The target was profilin from a sponge of the group Heteroscleromorpha: MSISKKEKWQRYVDDALLKTEQVTMAAIHGLDGEAWATSDGFNVTTEQVAKLVTCITGDTTTLKKSGIKVGNRSYILLRDDPGRSVYGRKGADSGVCVVKTKRALLIGVYGVGVQPGNCNAVMEKMADYLIEHGL

The starting binder was a nanobody (VHH) of 118 residues: QVQLVESGGGLVRPGGSLRLSCAASGSISDLWLAGWYRQAPGKQRELVARIFNGDITKYADSVKGRFTISRDNAKNAVYLQMNSLKPEDTAVYYCNAFDLRRLVADYWGQGTQVTVSS

Predicted complex (target, then binder):
């Protein structure tokens, strides 16, 4: 039985990212900003995705001033890996990981009870998998 | 076809130990999230332990400190060391895994019986 392309992307969010319990909400967007999958209530906009893609591929200095904004959440830029990812935090126990692949932008947030390194590891490992498969 | 095969179940006295093994056959290439569930007669299947990437684990409250989940990525195998077993641990134990590459529903083994009885 085949499943739709949209259903496949939603399984990456629900069954691979959220099921680890190291990512509280997640979204996967095409680099053009189009949402391919998102968890309930996590509404990352096309404009937010476009800014993140531009910053990750170019200069993250803007994010130092504006923060990382995804949906109605804003995070202080903690560090970046040029061309690949940016990480942010909000307070002591909340944060965001944004990772770019060849065709997608992966966005995951975590909150209380999650170690920041665990969320980052899940998101980065997903990105590695997608890149290995041309995505 | 991928199959998960559990082994290591059996009859043990309270306070004893068992080690369950789960081996994947076939073409599982990217075991993403794996775990153990159990089902006692008349009850719903419940999570016992789950593991991601060899070091990120979750345990049911009822087994914390007594059970340890681990995995061997080279063998594509998952283990459950069960210590200080109690009668309430009696159940059929099922191995479960999600293969990221296939995105098909979770793979389940056929189960192995664990009985803790005097």
């Amino acid at each position: 039985m085949s499943i739709s392309k949209k259903e496949k992307w939603q399984r990456y969010v629900d069954d691979a990212l959220l099921k680890t319990e190291q990512v509280t909400m997640a979204a996967i967007h095409g680099l053009d900003g189009e949402a391919w999958a998102t968890s309930d209530g996590f509404n990352v906009t096309t404009e937010q995705v476009a800014k993140l893609v531009t910053c990750i591929t170019g200069d993250t200095t803007t994010l130092k001033k504006s923060g990382i904004k995804v949906g109605n959440r804003s995070y202080i830029l903690l560090r970046d890996d040029p061309g690949r990812s940016v990480y942010g935090r909000k307070g002591a126990d909340s944060g965001v990981c944004v990772v770019k692949t060849k065709r997608a932008l992966l966005i995951g947030v975590y909150g209380v009870g999650v170690q920041p390194g665990n969320c980052n590891a899940v998101m980065e490992k997903m990105a590695d998998y997608l890149i290995e498969h041309g995505l | 076809q991928v199959q998960l095969v559990e082994s290591g179940g059996g009859l043990v006295r309270p306070g004893g130990s068992l080690r369950l093994s789960c081996a994947a056959s076939g073409s599982i290439s990217d075991l993403w999230l794996a775990g153990w569930y159990r089902q006692a007669p008349g009850k719903q299947r419940e999570l016992v332990a789950r593991i991601f990437n060899g070091d990120i684990t979750k345990y049911a409250d009822s087994v914390k400190g007594r059970f340890t989940i681990s995995r061997d990525n080279a063998k594509n195998a998952v283990y459950l060391q069960m210590n200080s077993l109690k009668p309430e641990d009696t159940a059929v134990y099922y191995c479960n895994a999600f293969d990221l590459r296939r995105l098909v529903a979770d793979y389940w083994g056929q189960g192995t019986q664990v009985t803790v009885s005097s």

The site was largely helical. Target residues Tyr12, Ala16, Val122, Met126 and Tyr129 offered nonpolar surface, accompanied by the charges of Lys8, Arg11, Asp15, Lys19, Lys125 and, in a loop, Glu21. Residues are numbered sequentially along each chain, not by an antibody convention. All structures and all effects on binding described here came from computation, not from experiment.

The first step, W32L/R50E/L100F/D106N, ranked far lower than the starting nanobody, which remained the parent, the best design so far and the basis for the next changes. The variant could not be placed reliably on the target. In the parent, binder Trp32 lay against target Ala16, Lys125 and Met126, and binder Leu100 against target Tyr12, Met126 and Tyr129. Binder Arg50 and Asp106 formed salt bridges with target Glu21 and Lys19, respectively. Reversing one charge, removing another and reshaping the nonpolar surface could each have contributed.

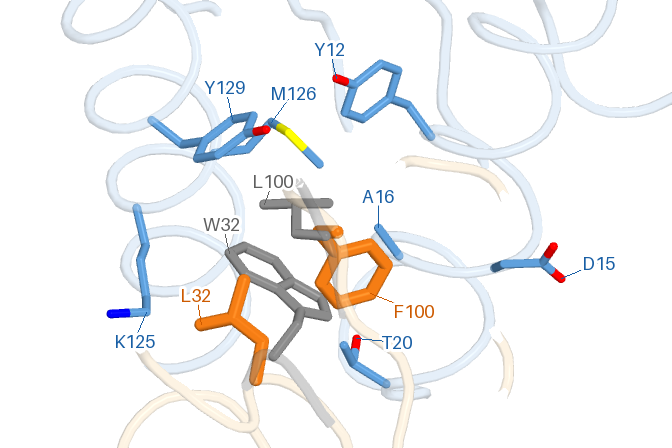
W32L and L100F on the parent's pose, with old side chains gray, new ones orange and target residues, including Tyr12, Ala16, Met126 and Tyr129, blue. Here and below, any dashes link polar atoms that lie close in one sampled model; the description keeps to bonds found in a majority of the models.

G54E/K58N/R102G/L103D was computed to be favorable and became the parent. Binder Asn58 stayed against target Glu21 without the lysine's salt bridge, and position 54 made no steady contact in either form. In CDR3, the backbone of Gly102 hydrogen-bonded to target Lys8, whereas the arginine had lacked a steady partner. Binder Asp103 only grazed target Ile3 and Arg11, giving up the leucine's packing on Lys8 and Tyr12. However, binder Val104 took over the backbone hydrogen bond to target Arg11 and gained contact with Tyr12. Glycine may have let the loop settle differently, although no change was tested alone.

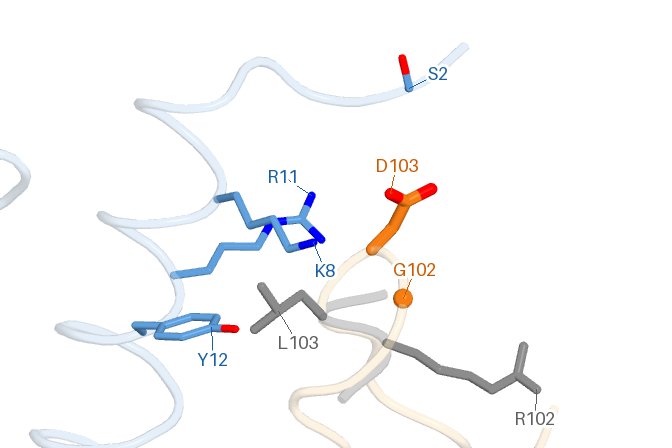
L103D and R102G beside target Ser2, Lys8, Arg11 and Tyr12.

The next step, R50H/I56L/L100Q/R101Y, was expected to reduce affinity greatly, and it yielded no dependable model of the complex. Histidine, shorter and mostly neutral, was unlikely to reproduce the hold of binder Arg50 on target Glu21 and the Lys19 backbone. Glutamine put a polar amide where binder Leu100 had met target Met126 and Tyr129. Both were plausible liabilities, but their effects could not be separated from the other changes.

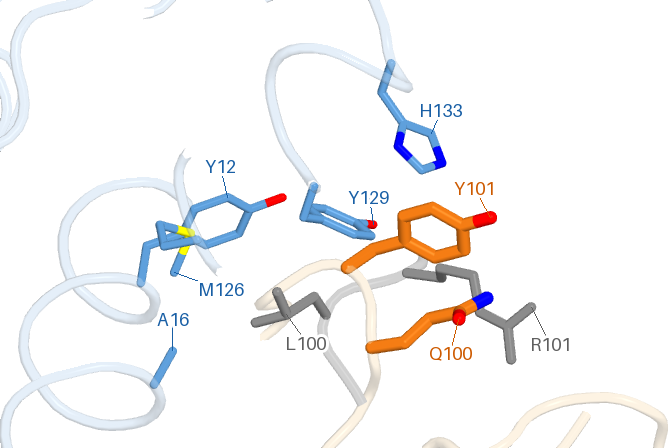
L100Q and R101Y on the parent's pose, near target Tyr12, Met126, Tyr129 and His133.

N58S/F98D/L100Y/G102K was predicted to be very harmful, leaving the binding mode undefined. Binder Phe98 had rested on target Asp15 and Ala16, so an aspartate there would have set like charges together. Tyrosine needed more room than binder Leu100, and lysine removed the flexibility of Gly102 where the loop met target Lys8. Any of these might have mattered.

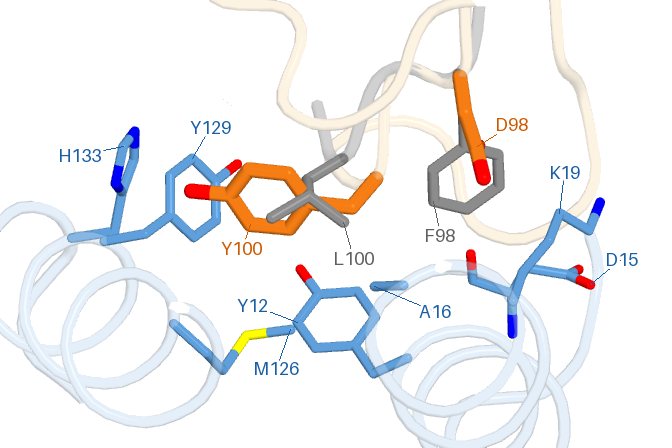
L100Y and F98D on the parent's pose, with target Tyr12, Asp15, Ala16, Met126 and Tyr129.

The single change F98L was expected to enhance affinity and was carried forward. Binder Leu98 touched the same target residues as the phenylalanine, Asp15 and Ala16, so the contacts did not explain the gain. An aromatic ring was evidently unnecessary, and a smaller aliphatic group may have fitted more comfortably against the helix.

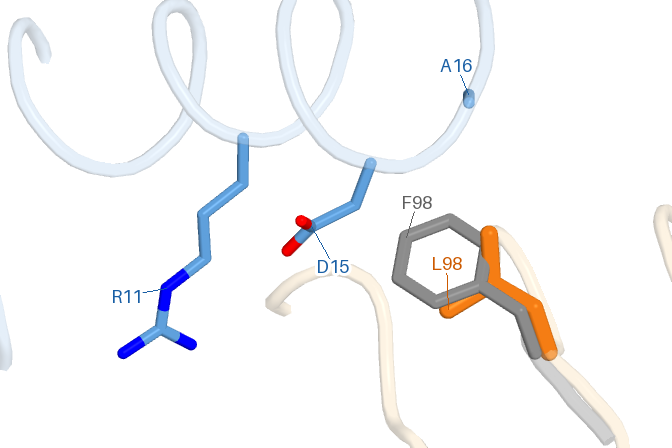
F98L beside target Arg11, Asp15 and Ala16.

With L100D, the design ranked far below its new parent. Binder Leu100 had nestled among target Tyr12, Met126 and Tyr129, and no trustworthy arrangement emerged with aspartate. The two side chains have similar branching, which pointed to polarity as the cause. Burying a carboxylate among aromatic rings and a methionine strips away its water without supplying a countercharge.

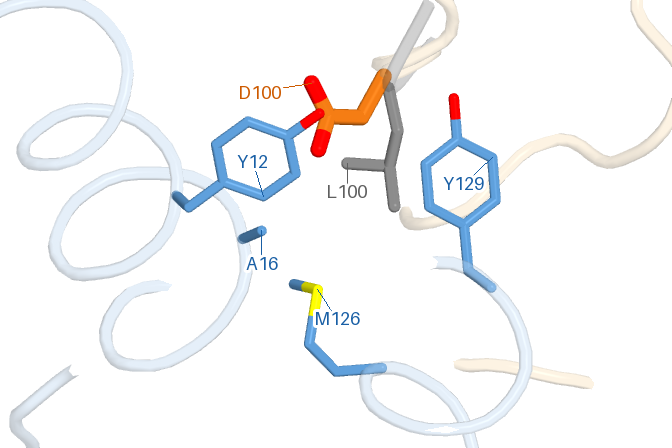
L100D on the parent's pose, among target Tyr12, Ala16, Met126 and Tyr129.

F52T, in CDR2, was computed to be strongly unfavorable. Binder Phe52 had covered target Val122 and Lys125, whose long aliphatic stem can support a ring. The variant adopted a different pose, with its Thr52 against target Asp15 and Ala16. The small threonine probably offered too little nonpolar surface to keep the nanobody in its original orientation.

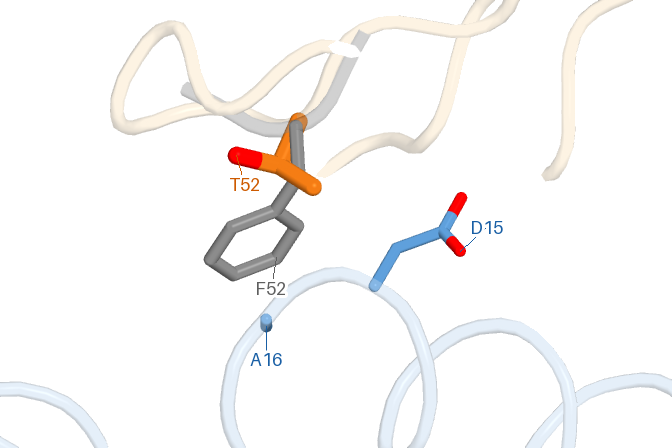
F52T with the parent laid onto the new pose, near target Asp15 and Ala16.

For F52L/D103G, a large loss of affinity was predicted, and the nanobody's placement was uncertain. Leucine kept binder position 52 nonpolar but lacked the flat ring. In the current parent, binder Asp103 lay against target Ile3, formed a salt bridge with Lys8 and bonded through its backbone to Arg11. Glycine could supply none of the side-chain contacts, so the step may have weakened separate parts of the interface at once.

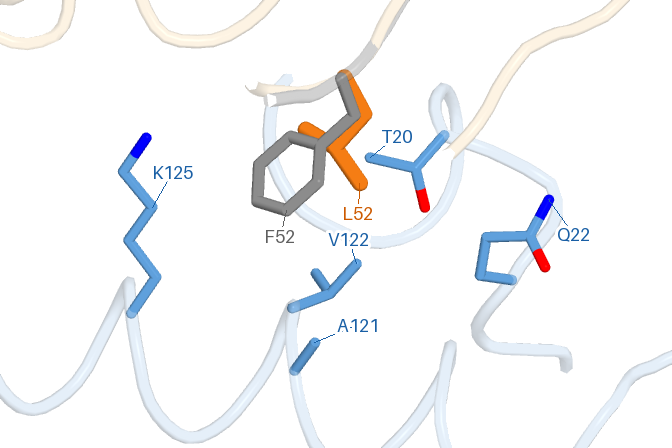
F52L on the parent's pose, with target Thr20, Val122 and Lys125.

I56L/L100I/D103Y/V104A ranked far lower, with no reliable structure to inspect. The first two changes exchanged isomers, altering shape but not chemistry. Tyrosine removed the charge that binder Asp103 had presented to target Lys8, and alanine trimmed binder Val104 where it lay on target Arg11 and Tyr12. The result counted against the combination without showing which members were responsible.

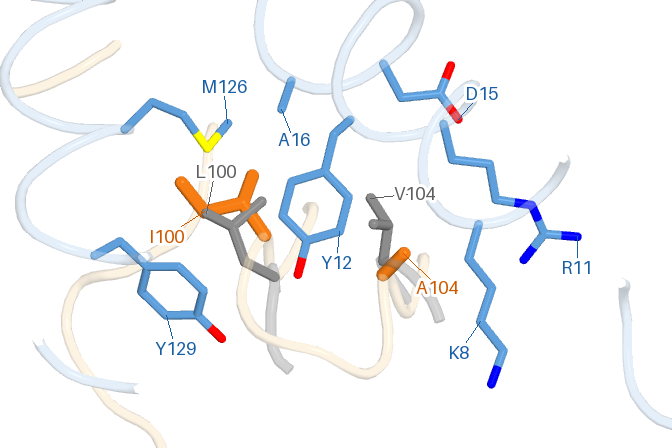
L100I and V104A on the parent's pose, near target Arg11, Tyr12, Met126 and Tyr129.

On its own, I56F was predicted to be very harmful. The ring kept the isoleucine's contacts with target Gln22 and Asn118 and also reached Val122, while binder Phe52 gained target Thr20. Elsewhere, binder Leu33 lost its contact with that threonine, and hydrogen bonds disappeared between binder Asn53 and target Lys125 and between the binder's Asp103 backbone and target Arg11. The larger side chain seemed to gain local contact at the expense of the wider fit.

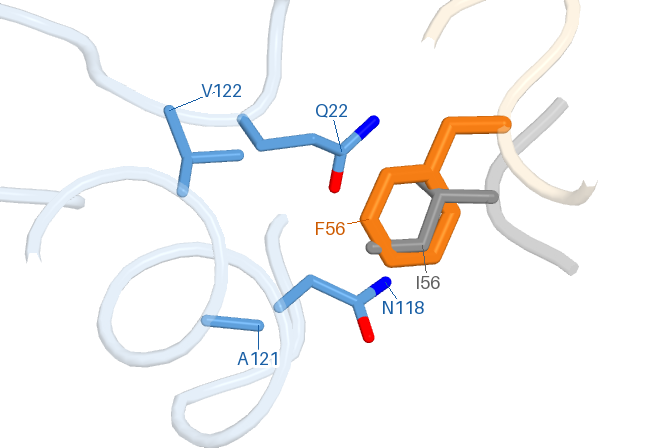
I56F beside target Gln22, Asn118, Ala121 and Val122.

The step R50F/F52Y/N53R/L98N was computed to be highly unfavorable and gave no well-defined complex. Phenylalanine could not replace the salt bridge from binder Arg50 to target Glu21. Arginine brought a positive charge to where binder Asn53 had hydrogen-bonded to the similarly positive target Lys125. The remaining changes added polar groups at nonpolar contacts, so several explanations were possible.

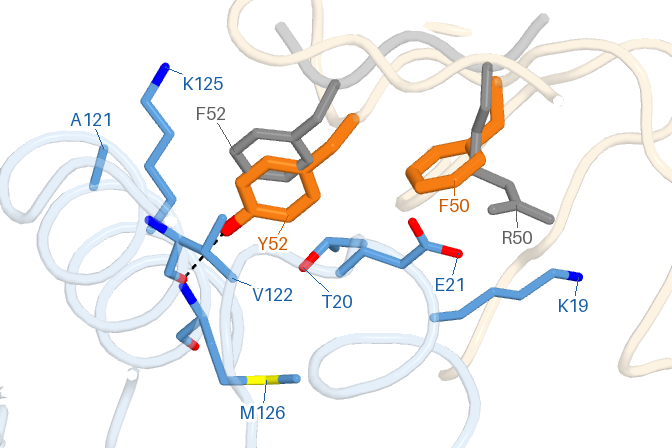
F52Y and R50F with target Lys19, Glu21, Val122 and Lys125.

L33W/F52Y/N58F/L98A was expected to reduce affinity sharply, and its contacts could not be assigned with confidence. Large rings replaced binder Leu33, next to target Lys19 and Thr20, and binder Asn58, next to target Glu21. Alanine meanwhile removed most of binder Leu98. Crowding in one place and a gap in another were plausible. F52Y again appeared only with other changes, so its own effect was unknown.

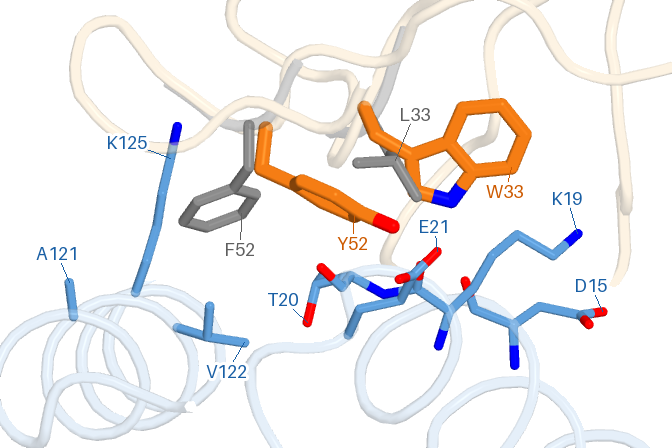
F52Y and L33W on the parent's pose, near target Lys19, Thr20, Val122 and Lys125.

R50K/L98V was predicted to be harmless but no improvement, and the parent was retained. Binder Lys50 preserved both the salt bridge to target Glu21 and the hydrogen bond to the Lys19 backbone. Binder Val98 touched target Lys19 instead of Asp15 and Ala16, and binder Leu100 lost contact with target Tyr12. Keeping a long cation at one position and a branched nonpolar group at the other apparently sufficed, although opposing effects could have cancelled.

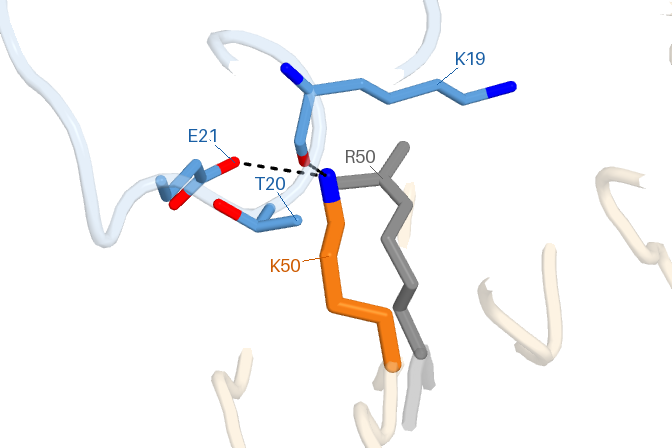
R50K beside target Lys19, Thr20 and Glu21.

D55S/L100I ranked higher and became the parent. Binder position 55 had no steady target partner before or after. Binder Ile100 kept target Tyr12 and Tyr129 but left Met126, while binder Arg101 settled against target Tyr129 and binder Phe52 reached target Thr20. The altered branching may have improved the seating, though removal of the charge at position 55 could also have helped. L100I had earlier belonged to a poorly ranked combination, which showed how little such a result said about each member.

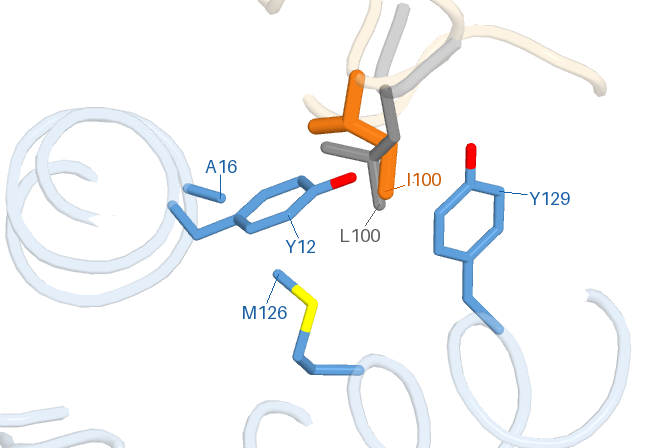
L100I among target Tyr12, Ala16, Met126 and Tyr129.

N53I was computed to be unfavorable. Binder Asn53 had hydrogen-bonded to target Lys125, whereas isoleucine could only lean against it, and binder Phe52 lost its contact with target Thr20. Nonpolar contact with the lysine appeared to be a poor exchange for a polar partner.

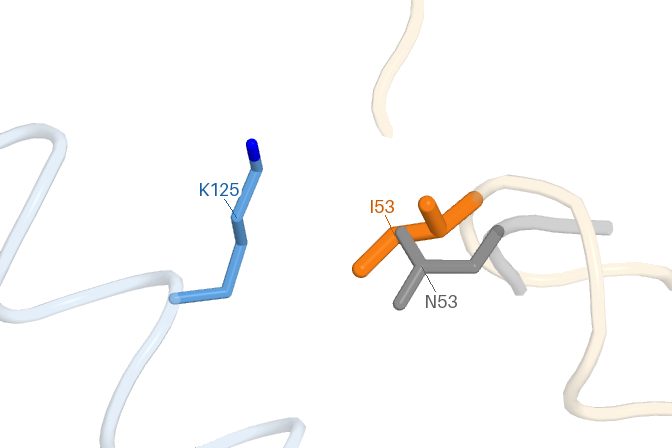
N53I beside target Lys125.

A steep fall in affinity was predicted for R50D/T57N. Binder Asp50 made none of the arginine's contacts with target Lys19 and Glu21, and binder Asn57 lost the threonine's faint touch on target Gln22. The pose shifted, and binder Gly102 lost its hydrogen bond to target Lys8. Replacing the partner of target Glu21 with a like charge was the likelier cause, although it was not isolated.

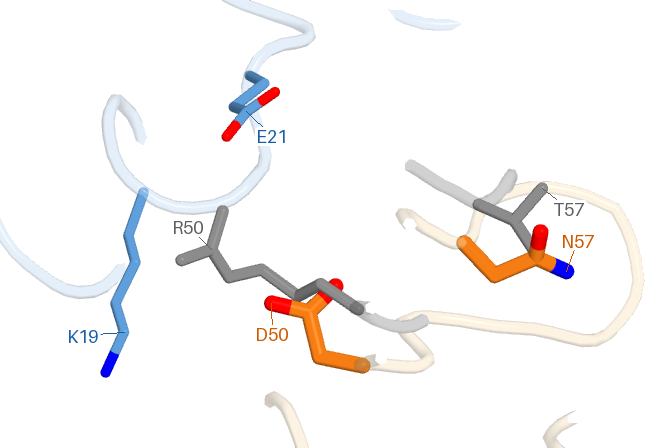
R50D and T57N with target Lys19 and Glu21.

R50W/D103W ranked far below the parent. Binder Trp50 still lay on target Lys19, but without the hydrogen bond to its backbone or the salt bridge to Glu21. Binder Trp103 met target Lys8 in place of Ile3 and Arg11. New contacts formed around target Met126 and Tyr129, yet binder Val104 lost its backbone bond to target Arg11, and binder Asp106 its salt bridge to target Lys19. The added packing apparently could not repay the lost polar interactions.

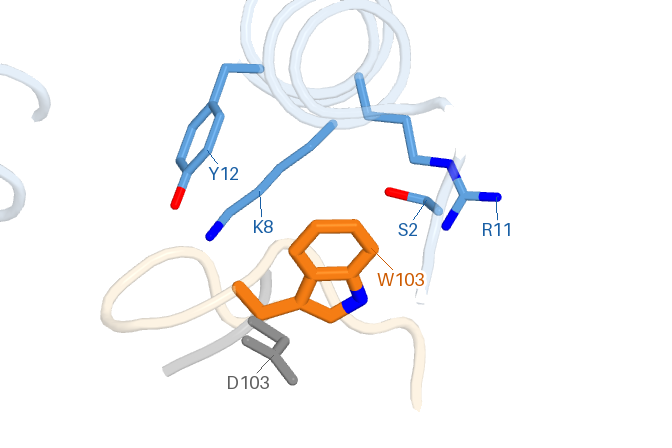
D103W with the parent laid onto the new pose, near target Ser2, Lys8, Arg11 and Tyr12.

L98N was predicted to be very harmful, and the variant found no convincing position on the target. Asparagine is close to leucine in size, so the likely difficulty was its amide, which would have had to shed water where binder Leu98 had covered target Asp15 and Ala16. This agreed with the tolerance of nonpolar phenylalanine and valine there.

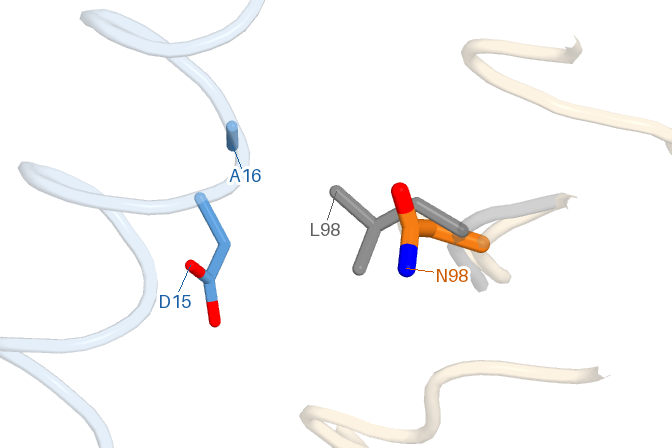
L98N on the parent's pose, beside target Asp15 and Ala16.

The best design overall carried G54E/D55S/K58N/F98L/L100I/R102G/L103D. It ranked far higher than the starting nanobody, and its interface was predicted with confidence.

Its sequence was: QVQLVESGGGLVRPGGSLRLSCAASGSISDLWLAGWYRQAPGKQRELVARIFNESITNYADSVKGRFTISRDNAKNAVYLQMNSLKPEDTAVYYCNALDIRGDVADYWGQGTQVTVSS

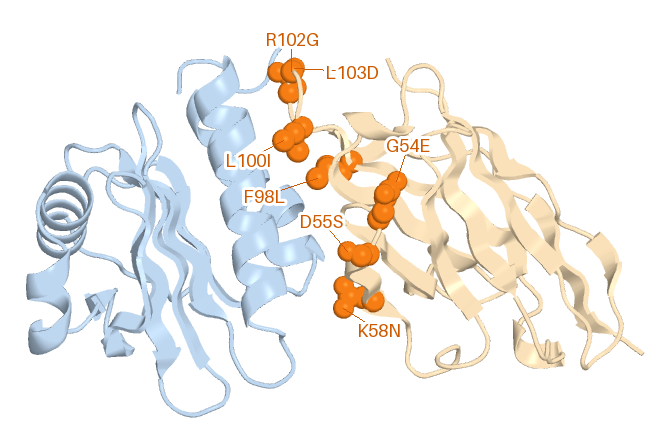
The final complex, with the target pale blue, the binder pale orange and the side chains that differ from the start as orange spheres.

Against this profilin, the predictions favored closely fitted nonpolar side chains supported by specific polar partners. On the binder, this meant a medium-sized aliphatic residue at position 98, preferably leucine, over target Asp15 and Ala16, and isoleucine or leucine at 100 against target Tyr12 and Tyr129. It also meant phenylalanine at 52 over target Val122 and Lys125, and isoleucine at 56 beside target Gln22 and Asn118. Binder Trp32 covered target Ala16 and Met126, though it was never changed alone.

The favored polar partners were arginine or lysine at binder position 50 for target Glu21 and the Lys19 backbone, and asparagine at 53 for target Lys125. The best design also kept binder Asp106 paired with target Lys19, and its backbone from Gly102 to Val104 bonded to target Lys8 and Arg11. The predictions argued against a polar residue at binder position 98, an acid at 100, a small side chain at 52 and a bulky ring at 56, and against every tested combination that removed the positive charge at 50.